Side-chain choices in an antibody Fv against a tRNA-binding domain

The target was the tRNA-binding domain of the phenylalanine--tRNA ligase beta subunit from Xanthomonas axonopodis pv. citri.

Target sequence: GESLGQVVVARIVEAVRHPEADRLQVCSVDAGQGELMQIVCGAPNARAGLVAPLALVGAKIGELTITAAKLRGVASNGMLCSAKELGLDSDASGLFELPDDAPVGQALA

Starting Fv, numbered sequentially along each chain: VH: QVQLQESGPGLVKPSETLSLTCTVSGFSFKNNAWHWVRQAPGKGLEWLGVIFANGFANYNTPFTSRLTISVDTSKNQFSLKLSSVTAADTAVYYCARSEDGALDHWGQGTLVTVSS VL: EIVLTQSPDFQSVTPKEKVTITCRASQSVRKLLHWYQQKPDQSPKLLIKHATTLESGIPSRFSGSGSGTDFTLTINSLEAEDAATYYCQQSDSSPRTFGQGTKLEIK

Predicted complex (target, then binder):
Amino acid sequence: GESLGQVVVARIVEAVRHPEADRLQVCSVDAGQGELMQIVCGAPNARAGLVAPLALVGAKIGELTITAAKLRGVASNGMLCSAKELGLDSDASGLFELPDDAPVGQALA
Amino acid sequence: QVQLQESGPGLVKPSETLSLTCTVSGFSFKNNAWHWVRQAPGKGLEWLGVIFANGFANYNTPFTSRLTISVDTSKNQFSLKLSSVTAADTAVYYCARSEDGALDHWGQGTLVTVSS
Amino acid sequence: EIVLTQSPDFQSVTPKEKVTITCRASQSVRKLLHWYQQKPDQSPKLLIKHATTLESGIPSRFSGSGSGTDFTLTINSLEAEDAATYYCQQSDSSPRTFGQGTKLEIK
Repeated sequence: GESLGQVVVARIVEAVRHPEADRLQVCSVDAGQGELMQIVCGAPNARAGLVAPLALVGAKIGELTITAAKLRGVASNGMLCSAKELGLDSDASGLFELPDDAPVGQALA
Repeated sequence: QVQLQESGPGLVKPSETLSLTCTVSGFSFKNNAWHWVRQAPGKGLEWLGVIFANGFANYNTPFTSRLTISVDTSKNQFSLKLSSVTAADTAVYYCARSEDGALDHWGQGTLVTVSS
Repeated sequence: EIVLTQSPDFQSVTPKEKVTITCRASQSVRKLLHWYQQKPDQSPKLLIKHATTLESGIPSRFSGSGSGTDFTLTINSLEAEDAATYYCQQSDSSPRTFGQGTKLEIK
């Protein structure tokens, strides 16, 4: 649907531990938007090199509208998604892993 | 072609601040992560930290109180300041790039000697 | 902090032999393990990324294998130019860490 048109293929360029939260990482993400985006993420499989869906600010995922936010004092400008969040299956245990050669920036539609 | 070049003083006195700049040419500064790595003479590689183009930095644990990494995106540069240096900080300092966790481009390195 | 332990520390090798260098991580790094070559007075050069992926421009005699905690770099018919120090490095966790290095010399 229309909400998935604001979900794009993204690649995590780097991921580092959040300074205030041991279960969170601060990720620098290439989503084809001209510059890298900072995304705070708690998924256990988040890592540099991973290609995954990113919901841009304004995207609607279920009843949630993605906003720019601060998570424990660190800015986050989107949301990396699990398969459950995309409505693809029930698996919310981690980010939905896309092929390494998926076209960064392309909408999932 | 991507090029990284370290610059700064090669001699620093004990207790002072070591300051280096890495200049990046050949592609967009904003699309990559930027690292500092050092190597004491005859020793192995030691990761110091990474900075994102938006200024967010992460430091190796022993350096969190002495190390600052910063960016100047208008000049395609990122910098290192290491305070309160001792002879143990004598090393070749490298800047490096990552786009998927691997350090795929490195500067040529600059030796910094800490000596009175 | 994840400690990477390489083996051996040093090896004297004959050209055309197969050389194997190992890297053991103190906890799983999944496949987020990279190999670098450093010749004297030169910067490190990336050889293998993500355990198994050969970097563009690197000769096919180099290969990598492993996942989790145990990783191997293989040089499959050593050439004289391969005399260097080799490092593994993990990007799984903060802080990033390197192994202590493995020095290869030609007999």

Every structure and binding effect described here was computed rather than measured.

Here is what VH N31R did in round 1: it raised predicted affinity. The asparagine had only grazed target G34, E35 and L36, and the arginine lay just as lightly against target V13, G34 and L36. These contacts did not explain the gain, though a positive charge may suit this acidic neighbourhood. The variant became the current lead.

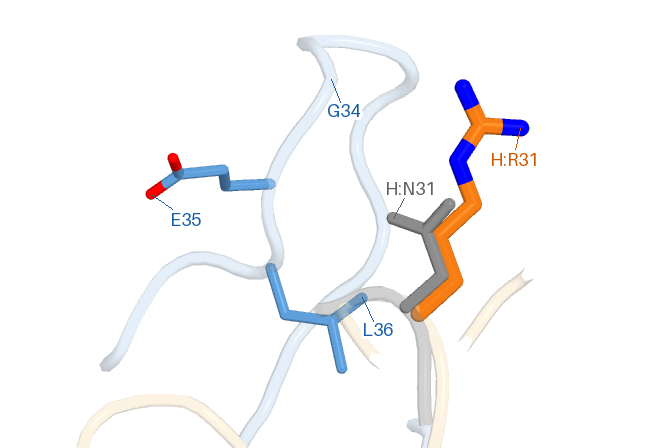
VH N31R near target G34, E35 and L36, with the old side chain gray, the new one orange and target residues blue. The close-ups each come from a single predicted structure, whose polar contacts are dashed; the text follows the consensus of the predictions, so the two can differ.

In round 2, predicted affinity after VH A33I stood about level with that of the current lead. Alanine had rested on target E14, and isoleucine reached target V13 as well. The extra nonpolar contact brought no clear benefit, and alanine stayed.

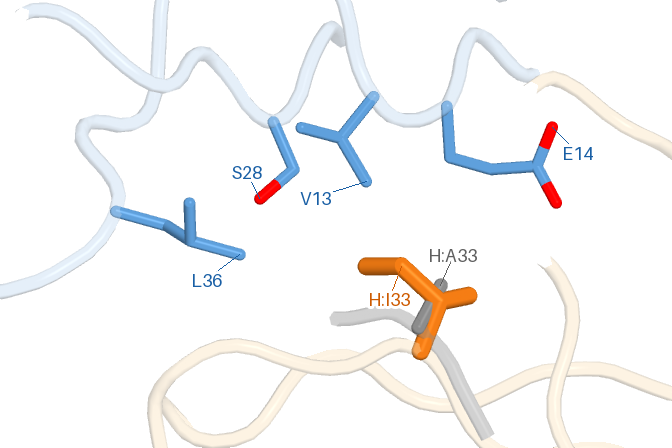
VH A33I with target V13, E14, S28 and L36.

Relative to the current lead, VH F52R/VL H50Q made the modelled interaction far weaker in round 3. VH F52 had covered target E14, V26, C27 and S28, while VL H50 had only brushed target A48 and G49. The variant could not be placed reliably, so its contacts were unknown, and it was dropped. Swapping a well-packed ring for a charge was the likelier cause, but neither mutation was tested alone.

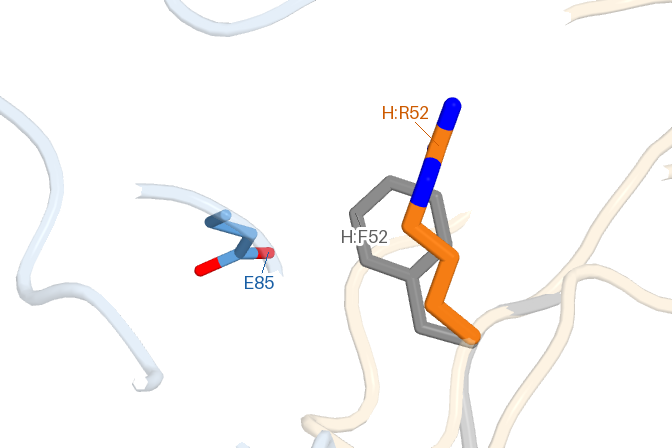
VH F52R with target E85, the old binder laid onto the new pose.

For this binder, VH R31T hindered predicted binding in round 4. Threonine, like arginine, merely skimmed the target, but VH K30 lost its salt bridge to target E35, and VH A33 and VH H35 lost contacts with target E14. The cost may therefore have been indirect. Arginine was retained.

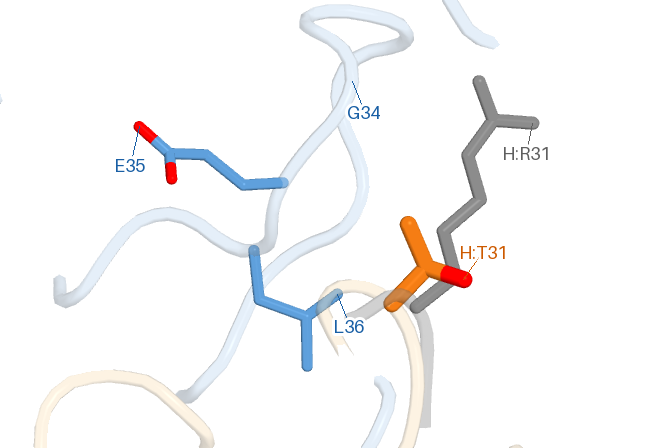
VH R31T beside target G34, E35 and L36.

Round 5 tried VL S94T, which left predicted affinity essentially unchanged. Both residues hydrogen-bonded to the backbone of target R17, so the added methyl group appeared to matter little. Serine remained.

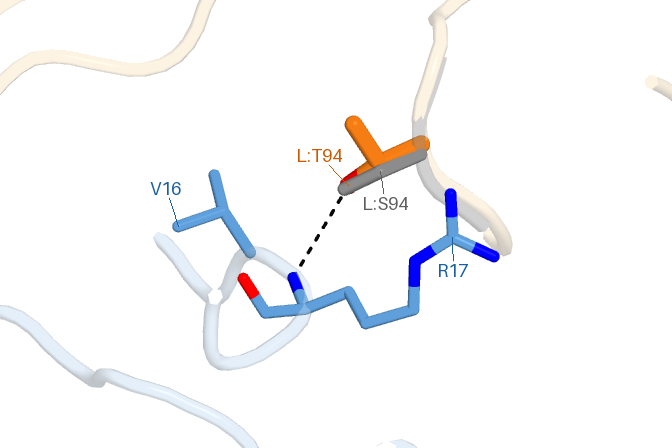
VL S94T with target V16 and R17.

Computed affinity after VL R30W, in round 6, fell below that of the current lead. Arginine had hydrogen-bonded to the backbone of target P44 and lain against target R47 despite their like charges. Tryptophan contacted target N45 and R47 but lacked that bond, suggesting that this loop preferred a flexible polar partner. The mutation was discarded.

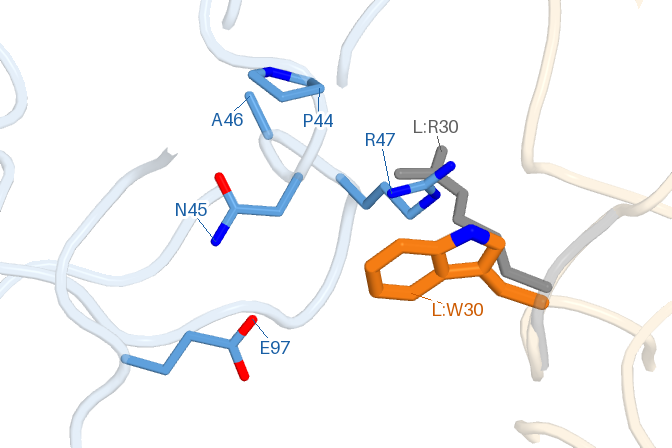
VL R30W with target P44, N45, A46 and R47.

In round 7, VH A33V/N54T made the predicted interaction stronger than the current lead's. Valine kept alanine's contact with target E14. Threonine preserved asparagine's hydrogen bond to target Q38 and also packed against it, while VH D100 gained a salt bridge to target R11. The small branched side chains may have fitted more snugly, though their shares could not be separated here. Both were carried forward.

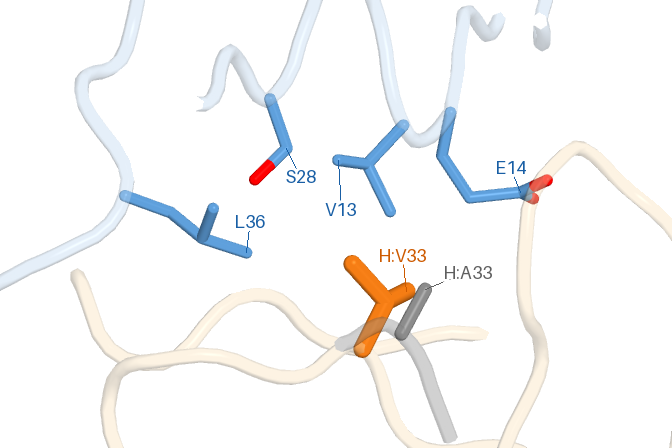
VH A33V with target V13, E14, S28 and L36.

VH F56I/VL R30G greatly hindered modelled binding in round 8. The VH F56 ring had spanned target V16, P19, V26 and V74, whereas isoleucine reached only the latter two. Glycine, having no side chain, gave up the contact of VL R30 with target R47. Either loss could have contributed, and neither mutation was kept.

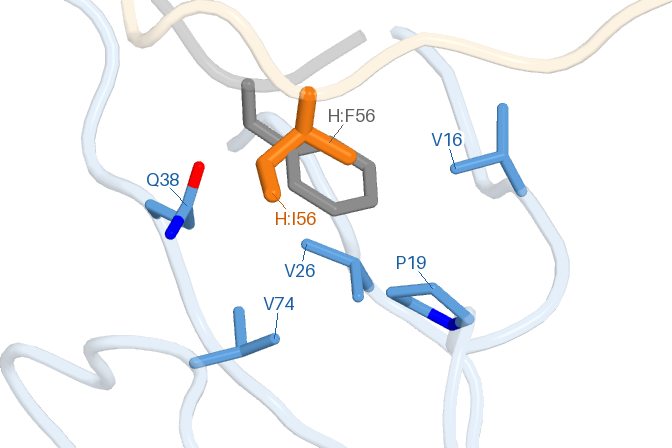
VH F56I with target V16, P19, V26, Q38 and V74.

Round 9 applied VL S94T to the newer lead, and predicted affinity stayed about the same. Threonine reproduced both serine's packing against target R17 and its bond to that backbone. Either hydroxyl residue seemed to serve, and serine stayed.

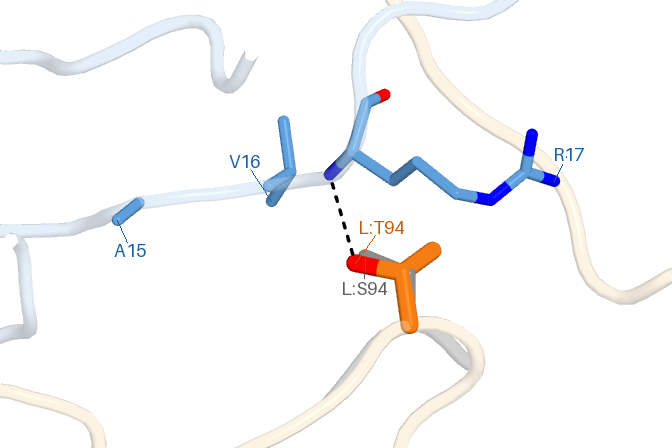
VL S94T with target A15, V16 and R17.

In round 10, expected affinity after VH T54S stood slightly below that of the current lead. Serine held the hydrogen bond to target Q38 but no longer packed against it, pointing to a modest contribution from threonine's methyl group. Threonine was kept.

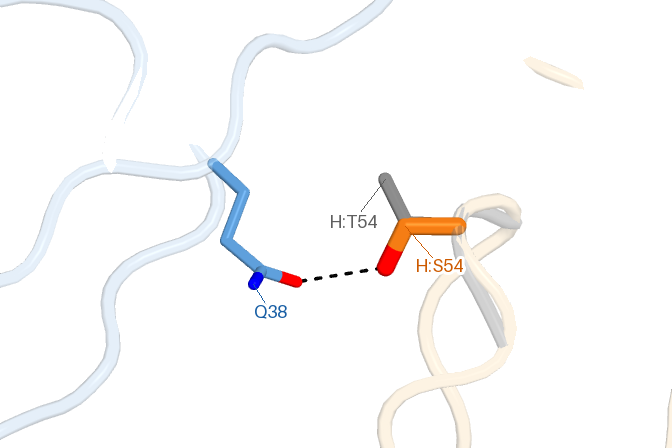
VH T54S beside target Q38.

Relative to the current lead, VH N58S made the predicted interaction slightly stronger in round 11. Both side chains rested on target V16, and elsewhere VH D100 added packing against target R11. The local contacts offered no clear reason for the small gain. This variant became the current lead.

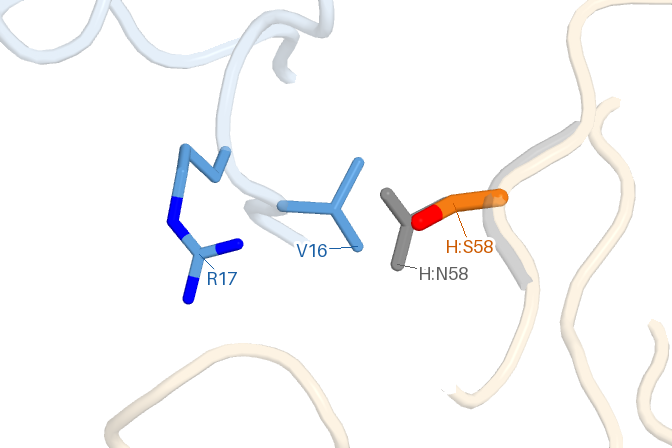
VH N58S with target V16 and R17.

For this binder, VH T54N/D100E was roughly neutral for predicted binding in round 12. Asparagine still hydrogen-bonded to target Q38 but lost threonine's packing. Glutamate preserved aspartate's contacts, including the salt bridge to target R11 and the backbone bond to target V13, and also reached target A48. A small loss and a small gain may have cancelled. The pair was not adopted.

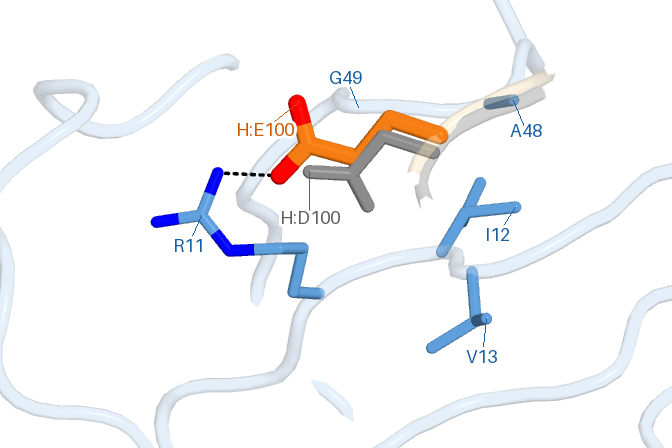
VH D100E with target R11, V13, A48 and G49.

Here is what VH S98Y/VL R30A did in round 13: it lowered predicted affinity. Tyrosine kept serine's hydrogen bond to target E14 and added packing against target V13, E14 and A48, but VH D100 lost its salt bridge to target R11. Alanine gave up arginine's contact with target R47. Crowding in VH, lost contact in VL, or both could have been responsible, and the current lead stood.

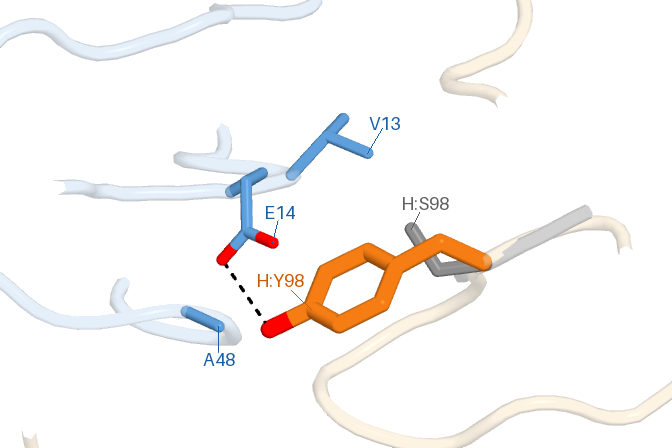
VH S98Y with target V13, E14 and A48.

Modelled affinity after VH F52N/F56W, in round 14, stood far below that of the current lead. Asparagine traded the broad packing of VH F52 for hydrogen bonds to target S28 and Q38. Tryptophan kept the contacts of VH F56 and added target Q38. Losing the ring at VH 52 seemed the likelier cause, although tryptophan's bulk could not be ruled out. Both were discarded.

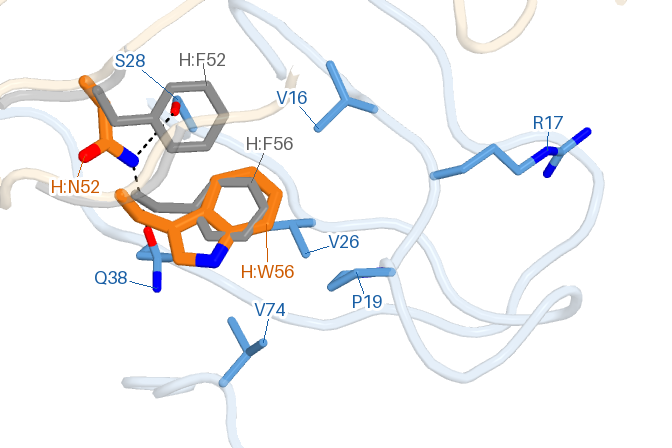
VH F52N/F56W with target V16, P19, V26, S28, Q38 and V74.

In round 15, VH R31H/E99M made the computed interaction neither clearly stronger nor weaker than the current lead's. Arginine had leaned on target G34, whereas histidine hydrogen-bonded to target D30 and lay against target L36. VH E99 had scarcely reached target R11 and V13, and methionine made no lasting contact. Histidine's contacts may have stood in for arginine's, but the pair was not carried forward.

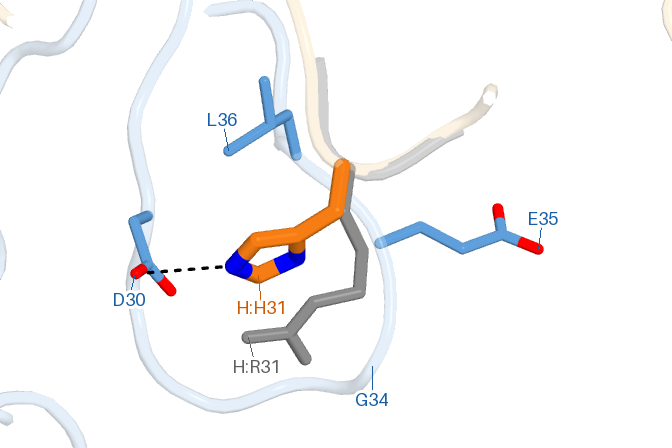
VH R31H with target D30, G34, E35 and L36.

VH S98R severely hindered predicted binding in round 16. Arginine replaced serine's hydrogen bond to target E14 with a salt bridge and packing. However, VH D100 lost its salt bridge and packing with target R11 and its backbone bond to target V13. As perhaps with tyrosine earlier, a bulky residue seemed to dislodge its own loop, at a cost that a complementary charge did not repay. Serine stayed.

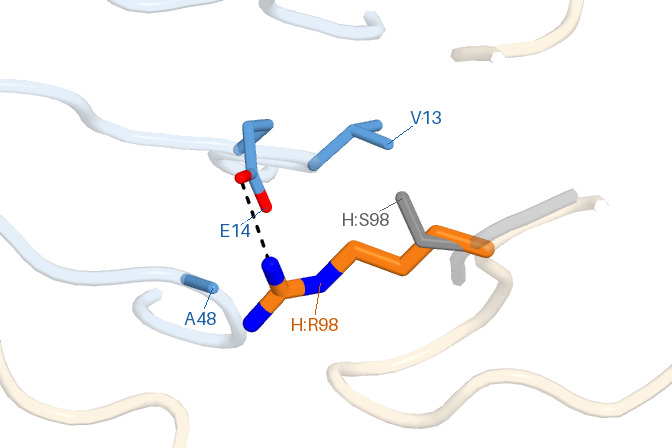
VH S98R with target V13, E14 and A48.

Round 17 tried VL R96H, which kept predicted affinity about the same. Arginine had formed a salt bridge with target E14 and a hydrogen bond to the backbone of target A15, while histidine only hydrogen-bonded to target E14. A new salt bridge between VH R31 and target D30 may have compensated. Arginine was retained.

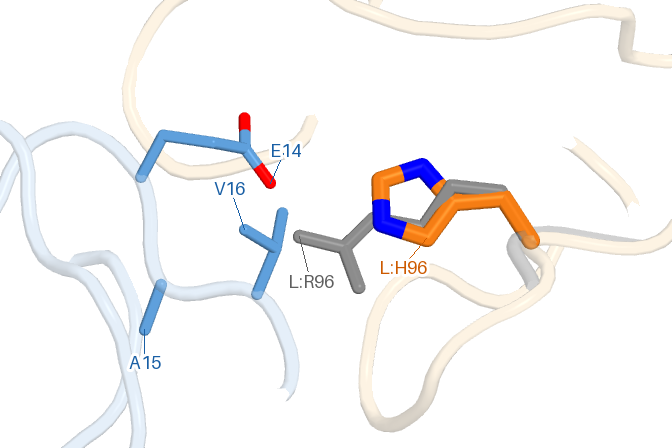
VL R96H with target E14, A15 and V16.

The best design overall was the lead from round 11, carrying VH N31R/A33V/N54T/N58S. Its predicted binding was far stronger than that of the starting Fv, and its interface was modelled with confidence.

Final sequence: VH: QVQLQESGPGLVKPSETLSLTCTVSGFSFKRNVWHWVRQAPGKGLEWLGVIFATGFASYNTPFTSRLTISVDTSKNQFSLKLSSVTAADTAVYYCARSEDGALDHWGQGTLVTVSS VL: EIVLTQSPDFQSVTPKEKVTITCRASQSVRKLLHWYQQKPDQSPKLLIKHATTLESGIPSRFSGSGSGTDFTLTINSLEAEDAATYYCQQSDSSPRTFGQGTKLEIK

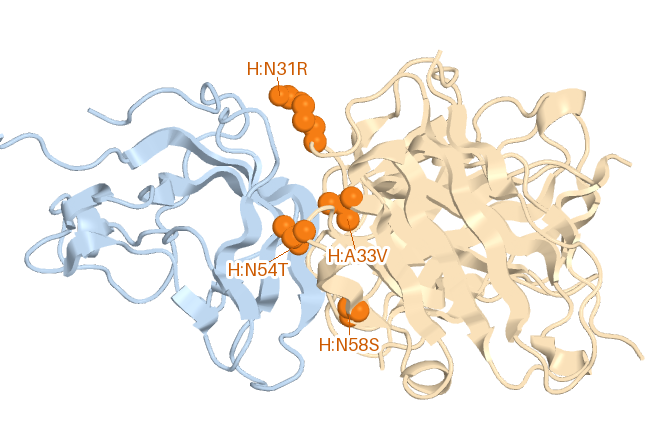
The whole final complex, with the target pale blue, the binder pale orange and the side chains that differ from the start as orange spheres.

Against this target, the predictions favored phenylalanines at VH 52 and VH 56, together covering the surface around target V16, P19, V26 and V74. Every variant that removed either ring fared far worse, although each carried a second mutation. Beside them, threonine at VH 54 offered target Q38 both a hydrogen bond and packing, and serine was slightly preferred to asparagine at VH 58.

Around target E14, the predictions favored a compact nonpolar residue at VH 33, a small hydrogen-bonding one at VH 98, and arginine or histidine at VL 96. An acidic residue at VH 100 paired with target R11. At the edges, the preferred design had VH K30 facing target E35, arginine rather than asparagine or threonine at VH 31, and a hydroxyl residue at VL 94. The changes to avoid, by these predictions, were loss of either aromatic ring, bulk at VH 98, and replacement of VL R30 with tryptophan or, less certainly, a very small residue.